# Shaping a nanobody against ferrous iron transport protein A

The surface this nanobody covers, on ferrous iron transport protein A from Robiginitomaculaceae, is made of beta strands bordered by helices and loops. It mixes oily side chains, such as leucine, isoleucine and methionine, with polar and charged ones.

The target sequence, which may be one domain of the protein: MTLRDLQKGCTARVTGFHYDDDELETRLREIGFAEGDEVELMHVGLFGQNPITVKLNGALIAMRKNEAGVVIIENPIT

The starting nanobody: DVQLVESGGGLVQAGGSLRLSCAASGFTLIDSNMYWGRQAPGKGREWVSGIFGDDGDTAYASSVKGRFTISRDNAKNTLYLQMNNLKPEDTALYYCAKIDEDGGIYDGLRDADYWGQGTQVTVSS

A model of the two together, with the target as the first chain:
């Protein structure tokens, strides 16, 4: 499952990245995504071009929905 | 041209309240993702609250949740931050920020396209 599939208000743990775009993975790691990090879905844009917004390490990070599909997550953390 | 002008700051005693305003021009505020940030002396910028243009949903940093309320007035094209139960640690320059949706992955405050000059909030004990 990927970050694109996470429900609003839920938290999940990053487990990896799909590697079909090395530049995108590099950018995601630069902004702070890493295996073991928790990410909370804060908002999903209503239209396909509107970004999703997540909380990561205290920062509010926006990305396109297709970019969120690169981030592999495990189911919500308890 | 996009402009953001903050006002409503001042000196207030701990436990007090202030309402900050962010007057927006050059765009329709209701259609935009808008954020409040703050910067205390000698510290980095901290995200405080956001309101999302497509559905009006809101989000808050844990340090202010339950005390601060973000809102907007579409007729006045103005963003507000109602701050209650203020604490000395809330002392900071408060500013609003807007991000254009031009794509890519970005940090909402670090990479903001527009922000105001800020309004100072000082909370005395």
């Amino acid at each position: 499952m990927t970050l694109r599939d996470l429900q609003k208000g839920c938290t999940a743990r990053v487990t990896g990245f799909h590697y079909d775009d090395d530049e995108l993975e590099t950018r995601l790691r630069e902004i702070g995504f890493a295996e073991g990090d928790e990410v909370e879905l804060m908002h999903v844009g209503l239209f396909g071009q509107n970004p999703i917004t997540v909380k990561l390490n205290g920062a509010l990070i926006a990305m396109r929905k297709n970019e969120a599909g690169v981030v592999i997550i495990e189911n919500p953390i308890t | 041209d996009v402009q953001l002008v903050e006002s409503g700051g001042g000196l207030v005693q701990a436990g007090g309240s202030l309402r900050l305003s962010c007057a927006a021009s050059g765009f329709t505020l209701i259609d935009s993702n808008m954020y409040w940030g703050r910067q205390a002396p000698g510290k980095g910028r901290e995200w405080v609250s956001g309101i999302f243009g497509d559905d009006g949903d809101t989000a808050y940093a844990s340090s202010v949740k339950g005390r601060f309320t973000i809102s907007r007035d579409n007729a006045k094209n103005t963003l507000y931050l109602q701050m209650n139960n203020l604490k000395p640690e809330d002392t900071a320059l408060y500013y609003c920020a807007k991000i254009d949706e031009d794509g890519g992955i970005y940090d909402g405050l670090r990479d903001a396209d527009y922000w105001g000059q800020g309004t100072q909030v000082t909370v005395s004990s």

The structures and binding effects described here are all model predictions, and experiments might show something different. Residues are numbered sequentially along each chain, without an antibody numbering scheme. Each trial mutates the best design so far, called the parent, and is compared with it. CDR1, CDR2 and CDR3 are the nanobody's variable loops.

1. The first trial changes aspartate 55 to serine in CDR2, along with isoleucine 105 to arginine and arginine 110 to serine in CDR3. The starting nanobody cannot be placed reliably on the target, so the old residues have no contacts to describe. The variant ranks worse, and the start remains the parent. Its placement is also uncertain, leaving no structural explanation.

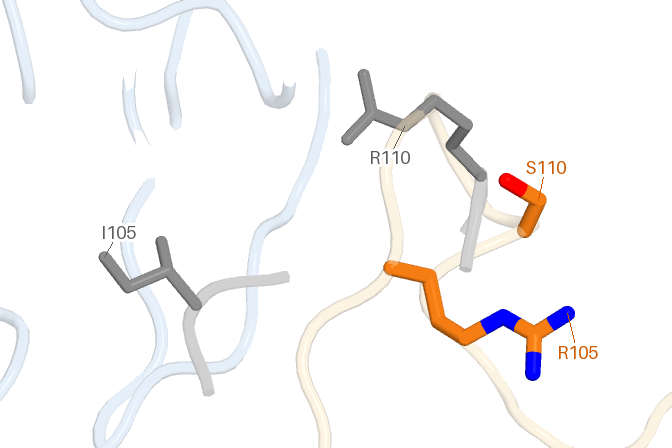
Isoleucine 105 to arginine and arginine 110 to serine, with the old binder laid onto the new pose, old side chains in gray and new ones in orange; target residues, blue in these close-ups, are too distant to be drawn here. Throughout, dashed lines are the polar contacts of just the one model drawn; only those that persist from model to model count as bonds in the text.

2. With the parent's contacts still undefined, the next mutation is glycine 108 to alanine in CDR3. Predicted affinity increases, and this design becomes the parent. The nanobody now has a credible pose, in which Ala108 rests against target Leu60 and the two residues share a backbone hydrogen bond. Alanine is less flexible than glycine, so it may steady the loop for pairing with the target strand while adding a small hydrophobic contact.

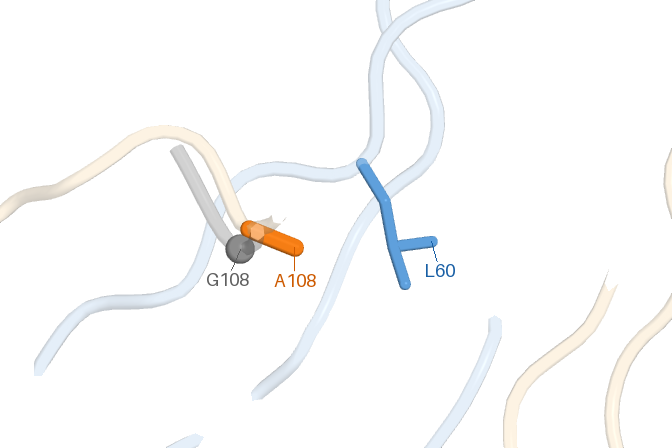
Glycine 108 to alanine, with target Leu60.

3. This trial combines phenylalanine 52 to threonine and aspartate 55 to leucine in CDR2 with aspartate 102 to isoleucine in CDR3. In the parent, Phe52 lies against target His43 and Thr53, Asp55 touches and hydrogen-bonds to that histidine, and Asp102 has no lasting contact. Computed binding goes down sharply, and the parent stays. The variant has no dependable pose. Losing both an aromatic ring and a polar partner at target His43 is a plausible cause, though no single mutation can be blamed.

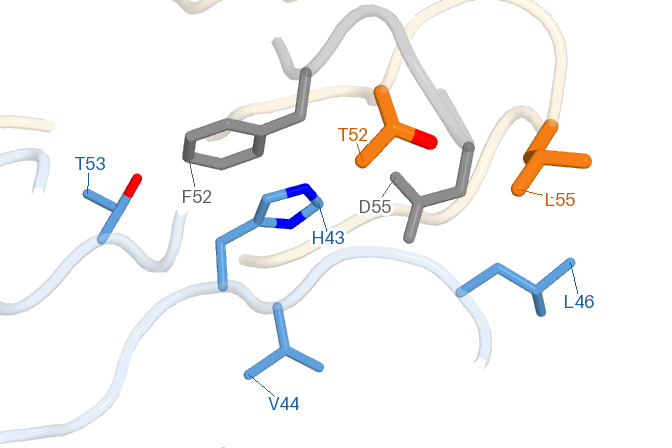
Aspartate 55 to leucine and phenylalanine 52 to threonine, with target His43, Val44, Leu46 and Thr53.

4. Glycine 104 to lysine adds a long, charged side chain where CDR3 only grazes target Ala62, Met63 and Glu67. The ranking is about the same, and the mutation is not kept. Lys104 just brushes target Ala62, while elsewhere the nanobody's Ala59 gains a contact with target Met42. No salt bridge forms with target Glu67, which may be why the added charge brings no benefit.

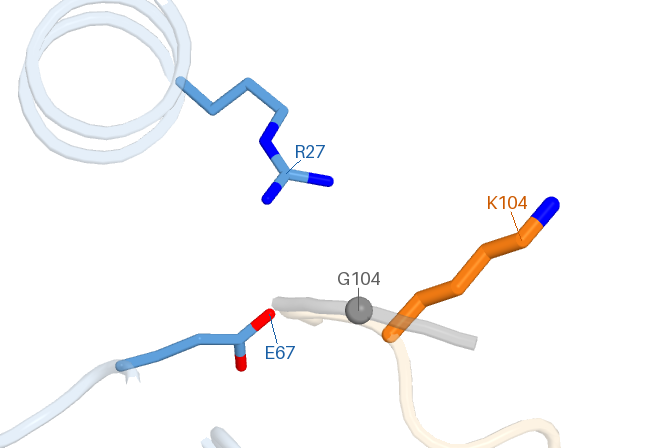
Glycine 104 to lysine, with target Arg27 and Glu67.

5. Each loop receives a mutation: tyrosine 35 to phenylalanine in CDR1, phenylalanine 52 to serine in CDR2 and alanine 108 to glutamine in CDR3. The parent's Tyr35 and Ala108 both touch target Leu60, and its Phe52 meets target His43 and Thr53. The design ranks far worse and is dropped. With its position on the target now uncertain, new contacts cannot be read. The lost ring at 52, the longer side chain at 108 and the missing hydroxyl at 35 could each contribute.

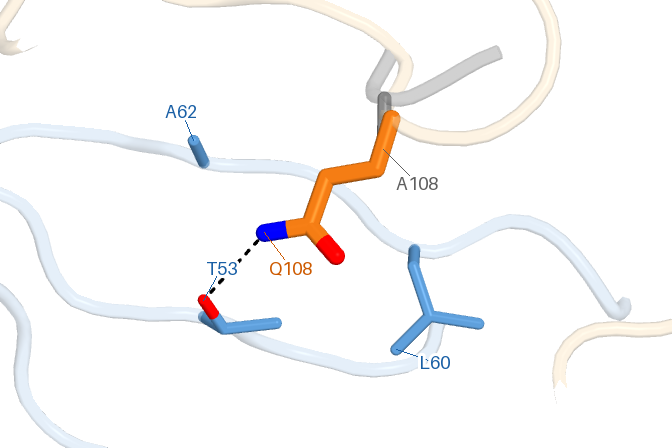
Alanine 108 to glutamine, with target Thr53, Leu60 and Ala62.

6. Next come phenylalanine 52 to histidine, aspartate 107 to phenylalanine and alanine 108 to leucine. The parent's Phe52 sits against target His43 and Thr53, while its CDR3 neighbors Asp107 and Ala108 lie along target Ile61 and Leu60. Predicted affinity decreases greatly, so the parent is retained. No reliable pose emerges. Adjacent bulky side chains may disturb the fit of CDR3 along the strand, but the more polar ring at 52 could matter too.

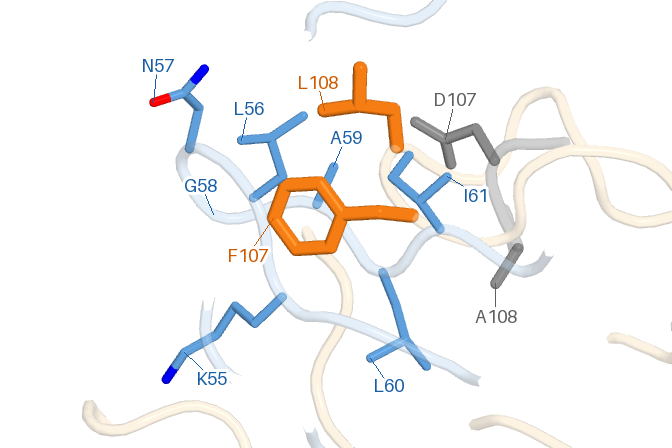
Aspartate 107 to phenylalanine and alanine 108 to leucine, with the variant laid onto the earlier design's pose beside target residues Lys55 through Ile61.

7. Tyrosine 106 to lysine alters a CDR3 residue that leans on target Ala62 and hydrogen-bonds to it, backbone to backbone. Computed binding is essentially unchanged, and tyrosine stays. Lys106 loses the packing but preserves the hydrogen bond. This suggests that the main chain matters more here than the aromatic ring does.

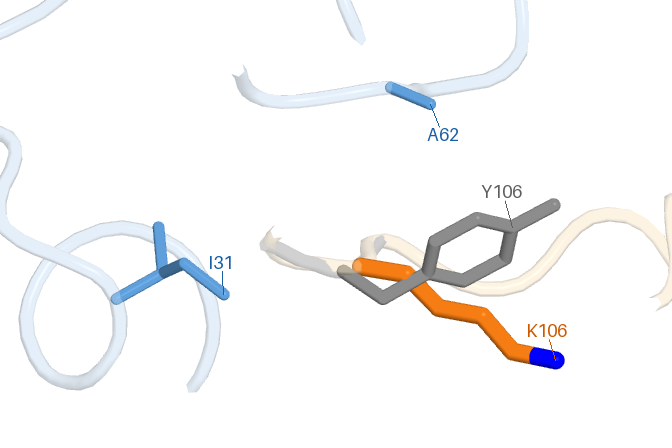
Tyrosine 106 to lysine, with target Ile31 and Ala62.

8. Alanine 108 to methionine puts a long, flexible side chain in place of the methyl group beside target Leu60. The variant ranks worse and is set aside. Met108 keeps the backbone hydrogen bond and the contact with target Leu60, and it also reaches target Thr53 and Ala62. Those extra contacts do not explain the loss. Fitting the longer chain may carry a cost in strain or lost flexibility that outweighs them.

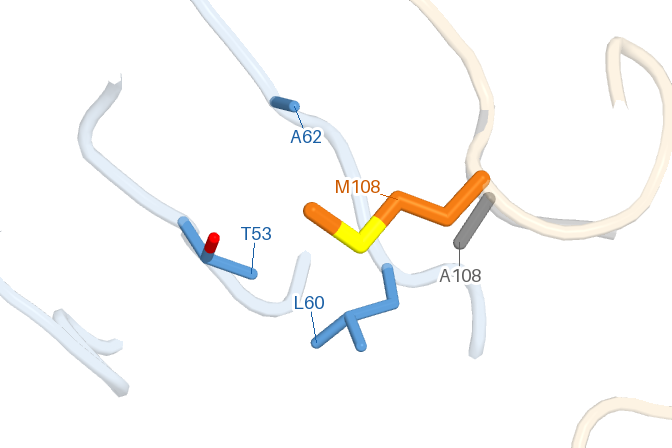
Alanine 108 to methionine, with target Thr53, Leu60 and Ala62.

9. Alanine 108 to phenylalanine brings an aromatic ring to the same contact with target Leu60. Predicted affinity decreases, and the parent keeps its alanine. Phe108 still touches target Leu60 and bonds to its backbone, and the nanobody's framework residue Trp47 picks up a contact with target Met42. The ring itself finds no new partner, so it probably adds bulk that the site cannot use.

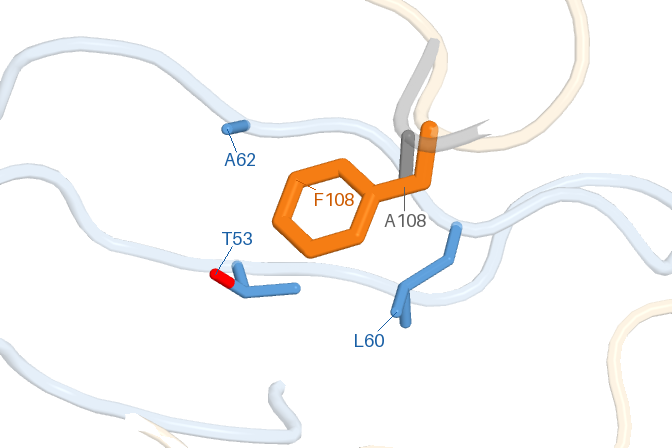
Alanine 108 to phenylalanine, with target Thr53, Leu60 and Ala62.

10. In CDR2, the mutation is aspartate 54 to alanine. The aspartate hydrogen-bonds to target His43, Asn50 and the backbone of Leu46, and it also rests against that leucine. Computed binding goes down, leaving the parent in place. Ala54 makes no persistent contact, although the nanobody's Ile105 gains one with target Leu24. The lost hydrogen bonds may contribute, as may the way alanine affects the shape of the loop.

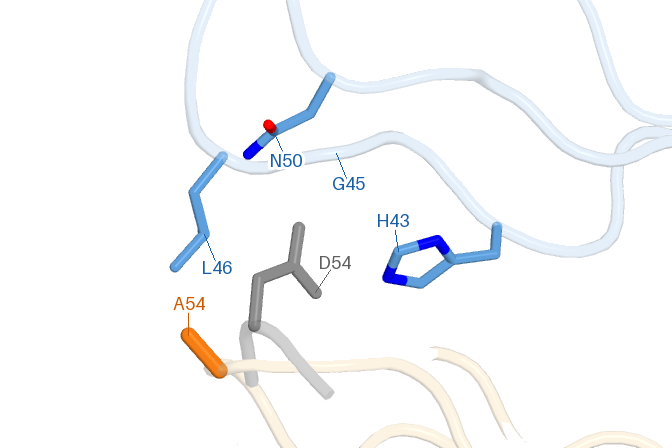
Aspartate 54 to alanine, with target His43, Gly45, Leu46 and Asn50.

11. This trial joins aspartate 54 to tryptophan, aspartate 55 to glutamine and alanine 108 to tryptophan. Both aspartates hydrogen-bond to target His43 in the parent, and the alanine pairs with target Leu60. There is a large decrease in predicted affinity, and none of the mutations is kept. The nanobody can no longer be placed with confidence. Crowding at 108 would fit the methionine and phenylalanine results, but it cannot be separated from the changes in CDR2.

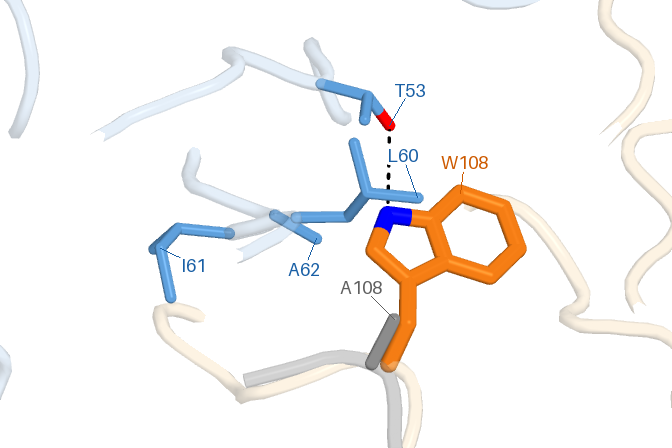
Alanine 108 to tryptophan, with target Thr53, Leu60, Ile61 and Ala62.

12. Alanine 108 to arginine, made alone, introduces a positive charge where the nanobody touches target Leu60 and bonds to its backbone. This design ranks far worse and is discarded. The single mutation is enough to leave the pose unresolved. Arginine probably combines excess bulk with the cost of putting a charge against a hydrophobic surface.

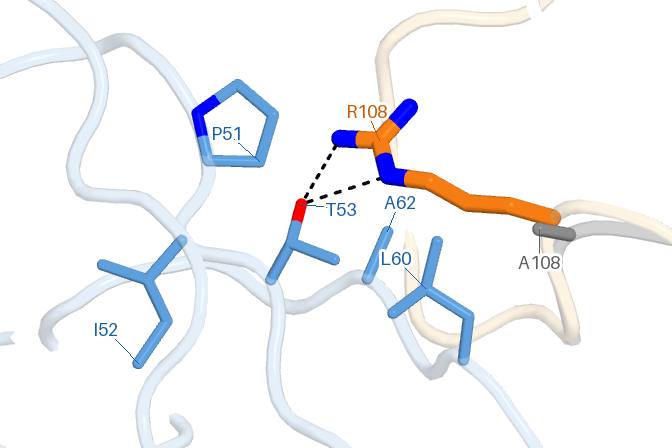
Alanine 108 to arginine, with target Pro51, Ile52, Thr53, Leu60 and Ala62.

13. Aspartate 54 to glycine in CDR2 comes with isoleucine 99 to valine and glycine 103 to arginine in CDR3. The parent's Asp54 hydrogen-bonds to target His43, Leu46 and Asn50, its Ile99 has no regular contact, and its Gly103 skims target Arg64. Computed binding goes up, and all three mutations pass into the new parent. Gly54 and Val99 have no lasting hold on the target, Arg103 still only skims target Arg64, and the nanobody's Trp47 gains a contact with target Lys55. Glycine might allow a turn that alanine does not, or the CDR3 mutations might offset a loss at 54. The contacts do not settle this, but the aspartate's hydrogen bonds are dispensable in this combination.

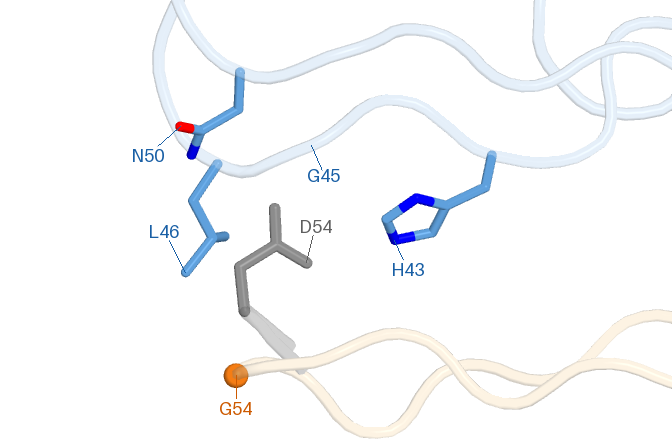
Aspartate 54 to glycine, with target His43, Gly45, Leu46 and Asn50.

14. Isoleucine 30 to arginine changes a CDR1 residue that makes no consistent contact with the target. Predicted affinity holds about level, and the parent is unchanged. Arg30 finds no partner either, which probably explains why such a large change in chemistry matters so little.

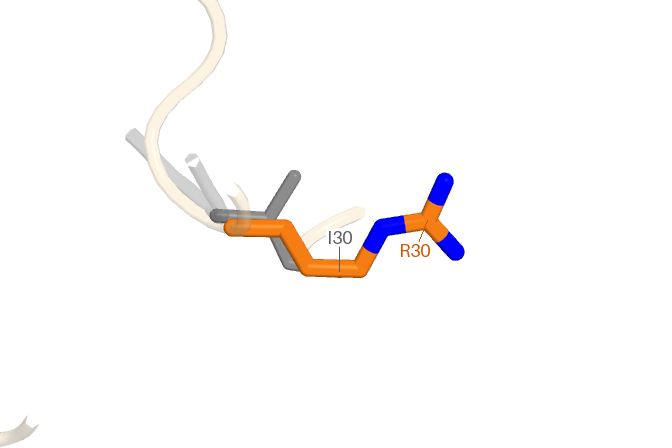
Isoleucine 30 to arginine, with no target residue near enough to draw.

15. Aspartate 100 to asparagine removes a negative charge from a CDR3 position with no stable target contact. The variant ranks about the same and is not carried forward. Asn100 does not engage the target, though the backbone of the nanobody's Gly104 gains a hydrogen bond to target Asn50. Neither the lost charge nor the new bond appears to have much net effect.

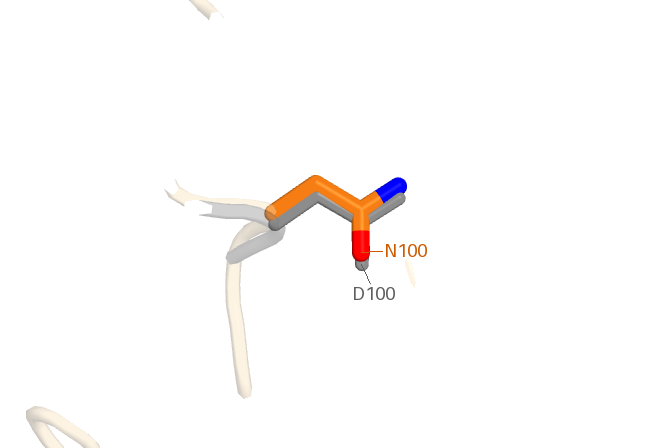
Aspartate 100 to asparagine, with no target residue near enough to draw.

16. Tyrosine 35 to valine shortens the CDR1 side chain that presses against target Leu60. Computed binding goes down, so tyrosine is retained. Val35 makes only glancing contact with the leucine. It is still hydrophobic, but it probably lacks the reach of the aromatic ring.

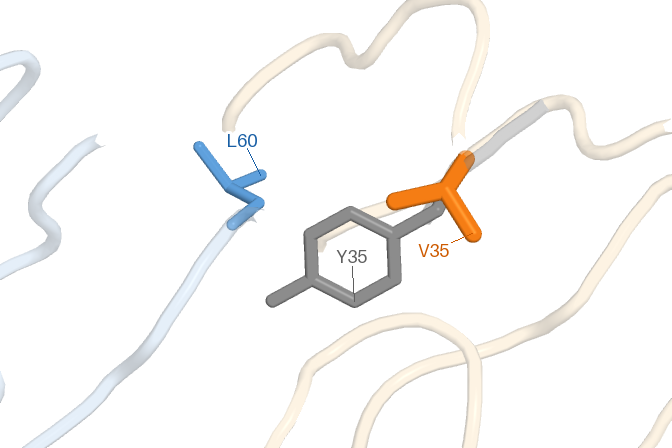
Tyrosine 35 to valine, with target Leu60.

17. Leucine 109 to isoleucine moves the branch point of a CDR3 side chain that has no sustained contact with the target. Predicted affinity increases, and the mutation is kept. Ile109 has no such contact either, so direct interactions do not explain the gain. Branching closer to the backbone may favor an extended shape that helps neighboring Ala108 pair with the target strand.

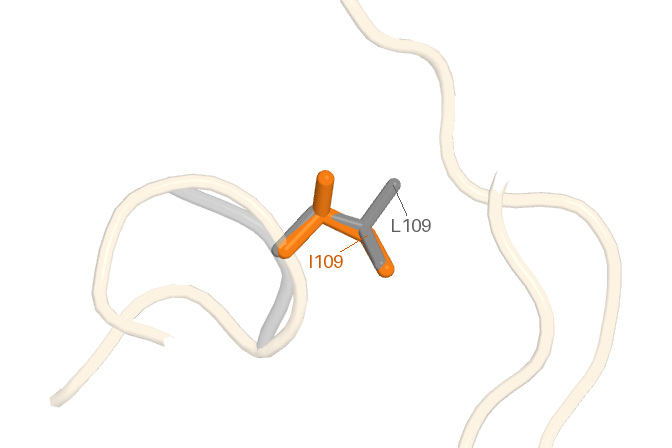
Leucine 109 to isoleucine, with no target residue near enough to draw.

The design from trial 17 is the best overall. It ranks far better than the start, and its interface is predicted with confidence. It carries five mutations: aspartate 54 to glycine, isoleucine 99 to valine, glycine 103 to arginine, glycine 108 to alanine and leucine 109 to isoleucine.

The final nanobody: DVQLVESGGGLVQAGGSLRLSCAASGFTLIDSNMYWGRQAPGKGREWVSGIFGGDGDTAYASSVKGRFTISRDNAKNTLYLQMNNLKPEDTALYYCAKVDEDRGIYDAIRDADYWGQGTQVTVSS

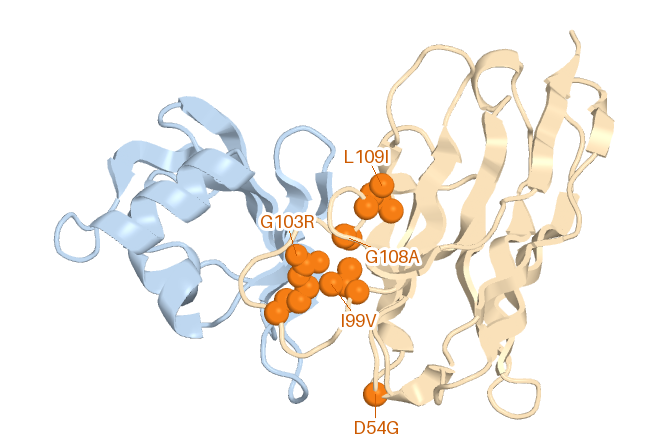
The whole final complex, with the target in pale blue, the nanobody in pale orange and the side chains that differ from the start as orange spheres.

The predictions favor a binder that lays CDR3 along the target strand running through Leu60 and Ala62. The nanobody's Ala108 and Tyr106 make the backbone hydrogen bonds to those residues, and position 106 tolerates lysine with its bond intact. Nearby, its Ile105 nestles among target Ile31, Ile61, Met63 and Glu67, with a backbone hydrogen bond to the glutamate. That setting suggests a hydrophobic side chain, although no trial tests it alone. The nanobody's Asp107 adds contacts with target Ile31 and Ile61, and the backbone of its Gly104 bonds to target Asn50.

Around this strand pairing, the modelled interface uses aromatic rings and polar partners. The nanobody's Tyr35 and Trp47 cover target Leu60, while target Lys55 meets the same tryptophan and hydrogen-bonds to framework Ser62. In CDR2, Phe52, Asp55 and Asp57 gather around target His43, with Asp55 supplying a hydrogen bond and Asp57 also forming a salt bridge to target Lys8. Keeping Phe52 and Asp55 is the cautious choice, since every variant that changes them ranks worse, though always alongside other mutations.

The clearest predicted preference is for alanine at nanobody position 108, which outranks flexible glycine, bulky methionine and phenylalanine, and especially charged arginine. The predictions also favor isoleucine over leucine at 109, and Gly54, Val99 and Arg103 as a set. They argue against shortening Tyr35 to valine, replacing Asp54 with alanine alone, and adding bulk or positive charge where CDR3 meets target Leu60.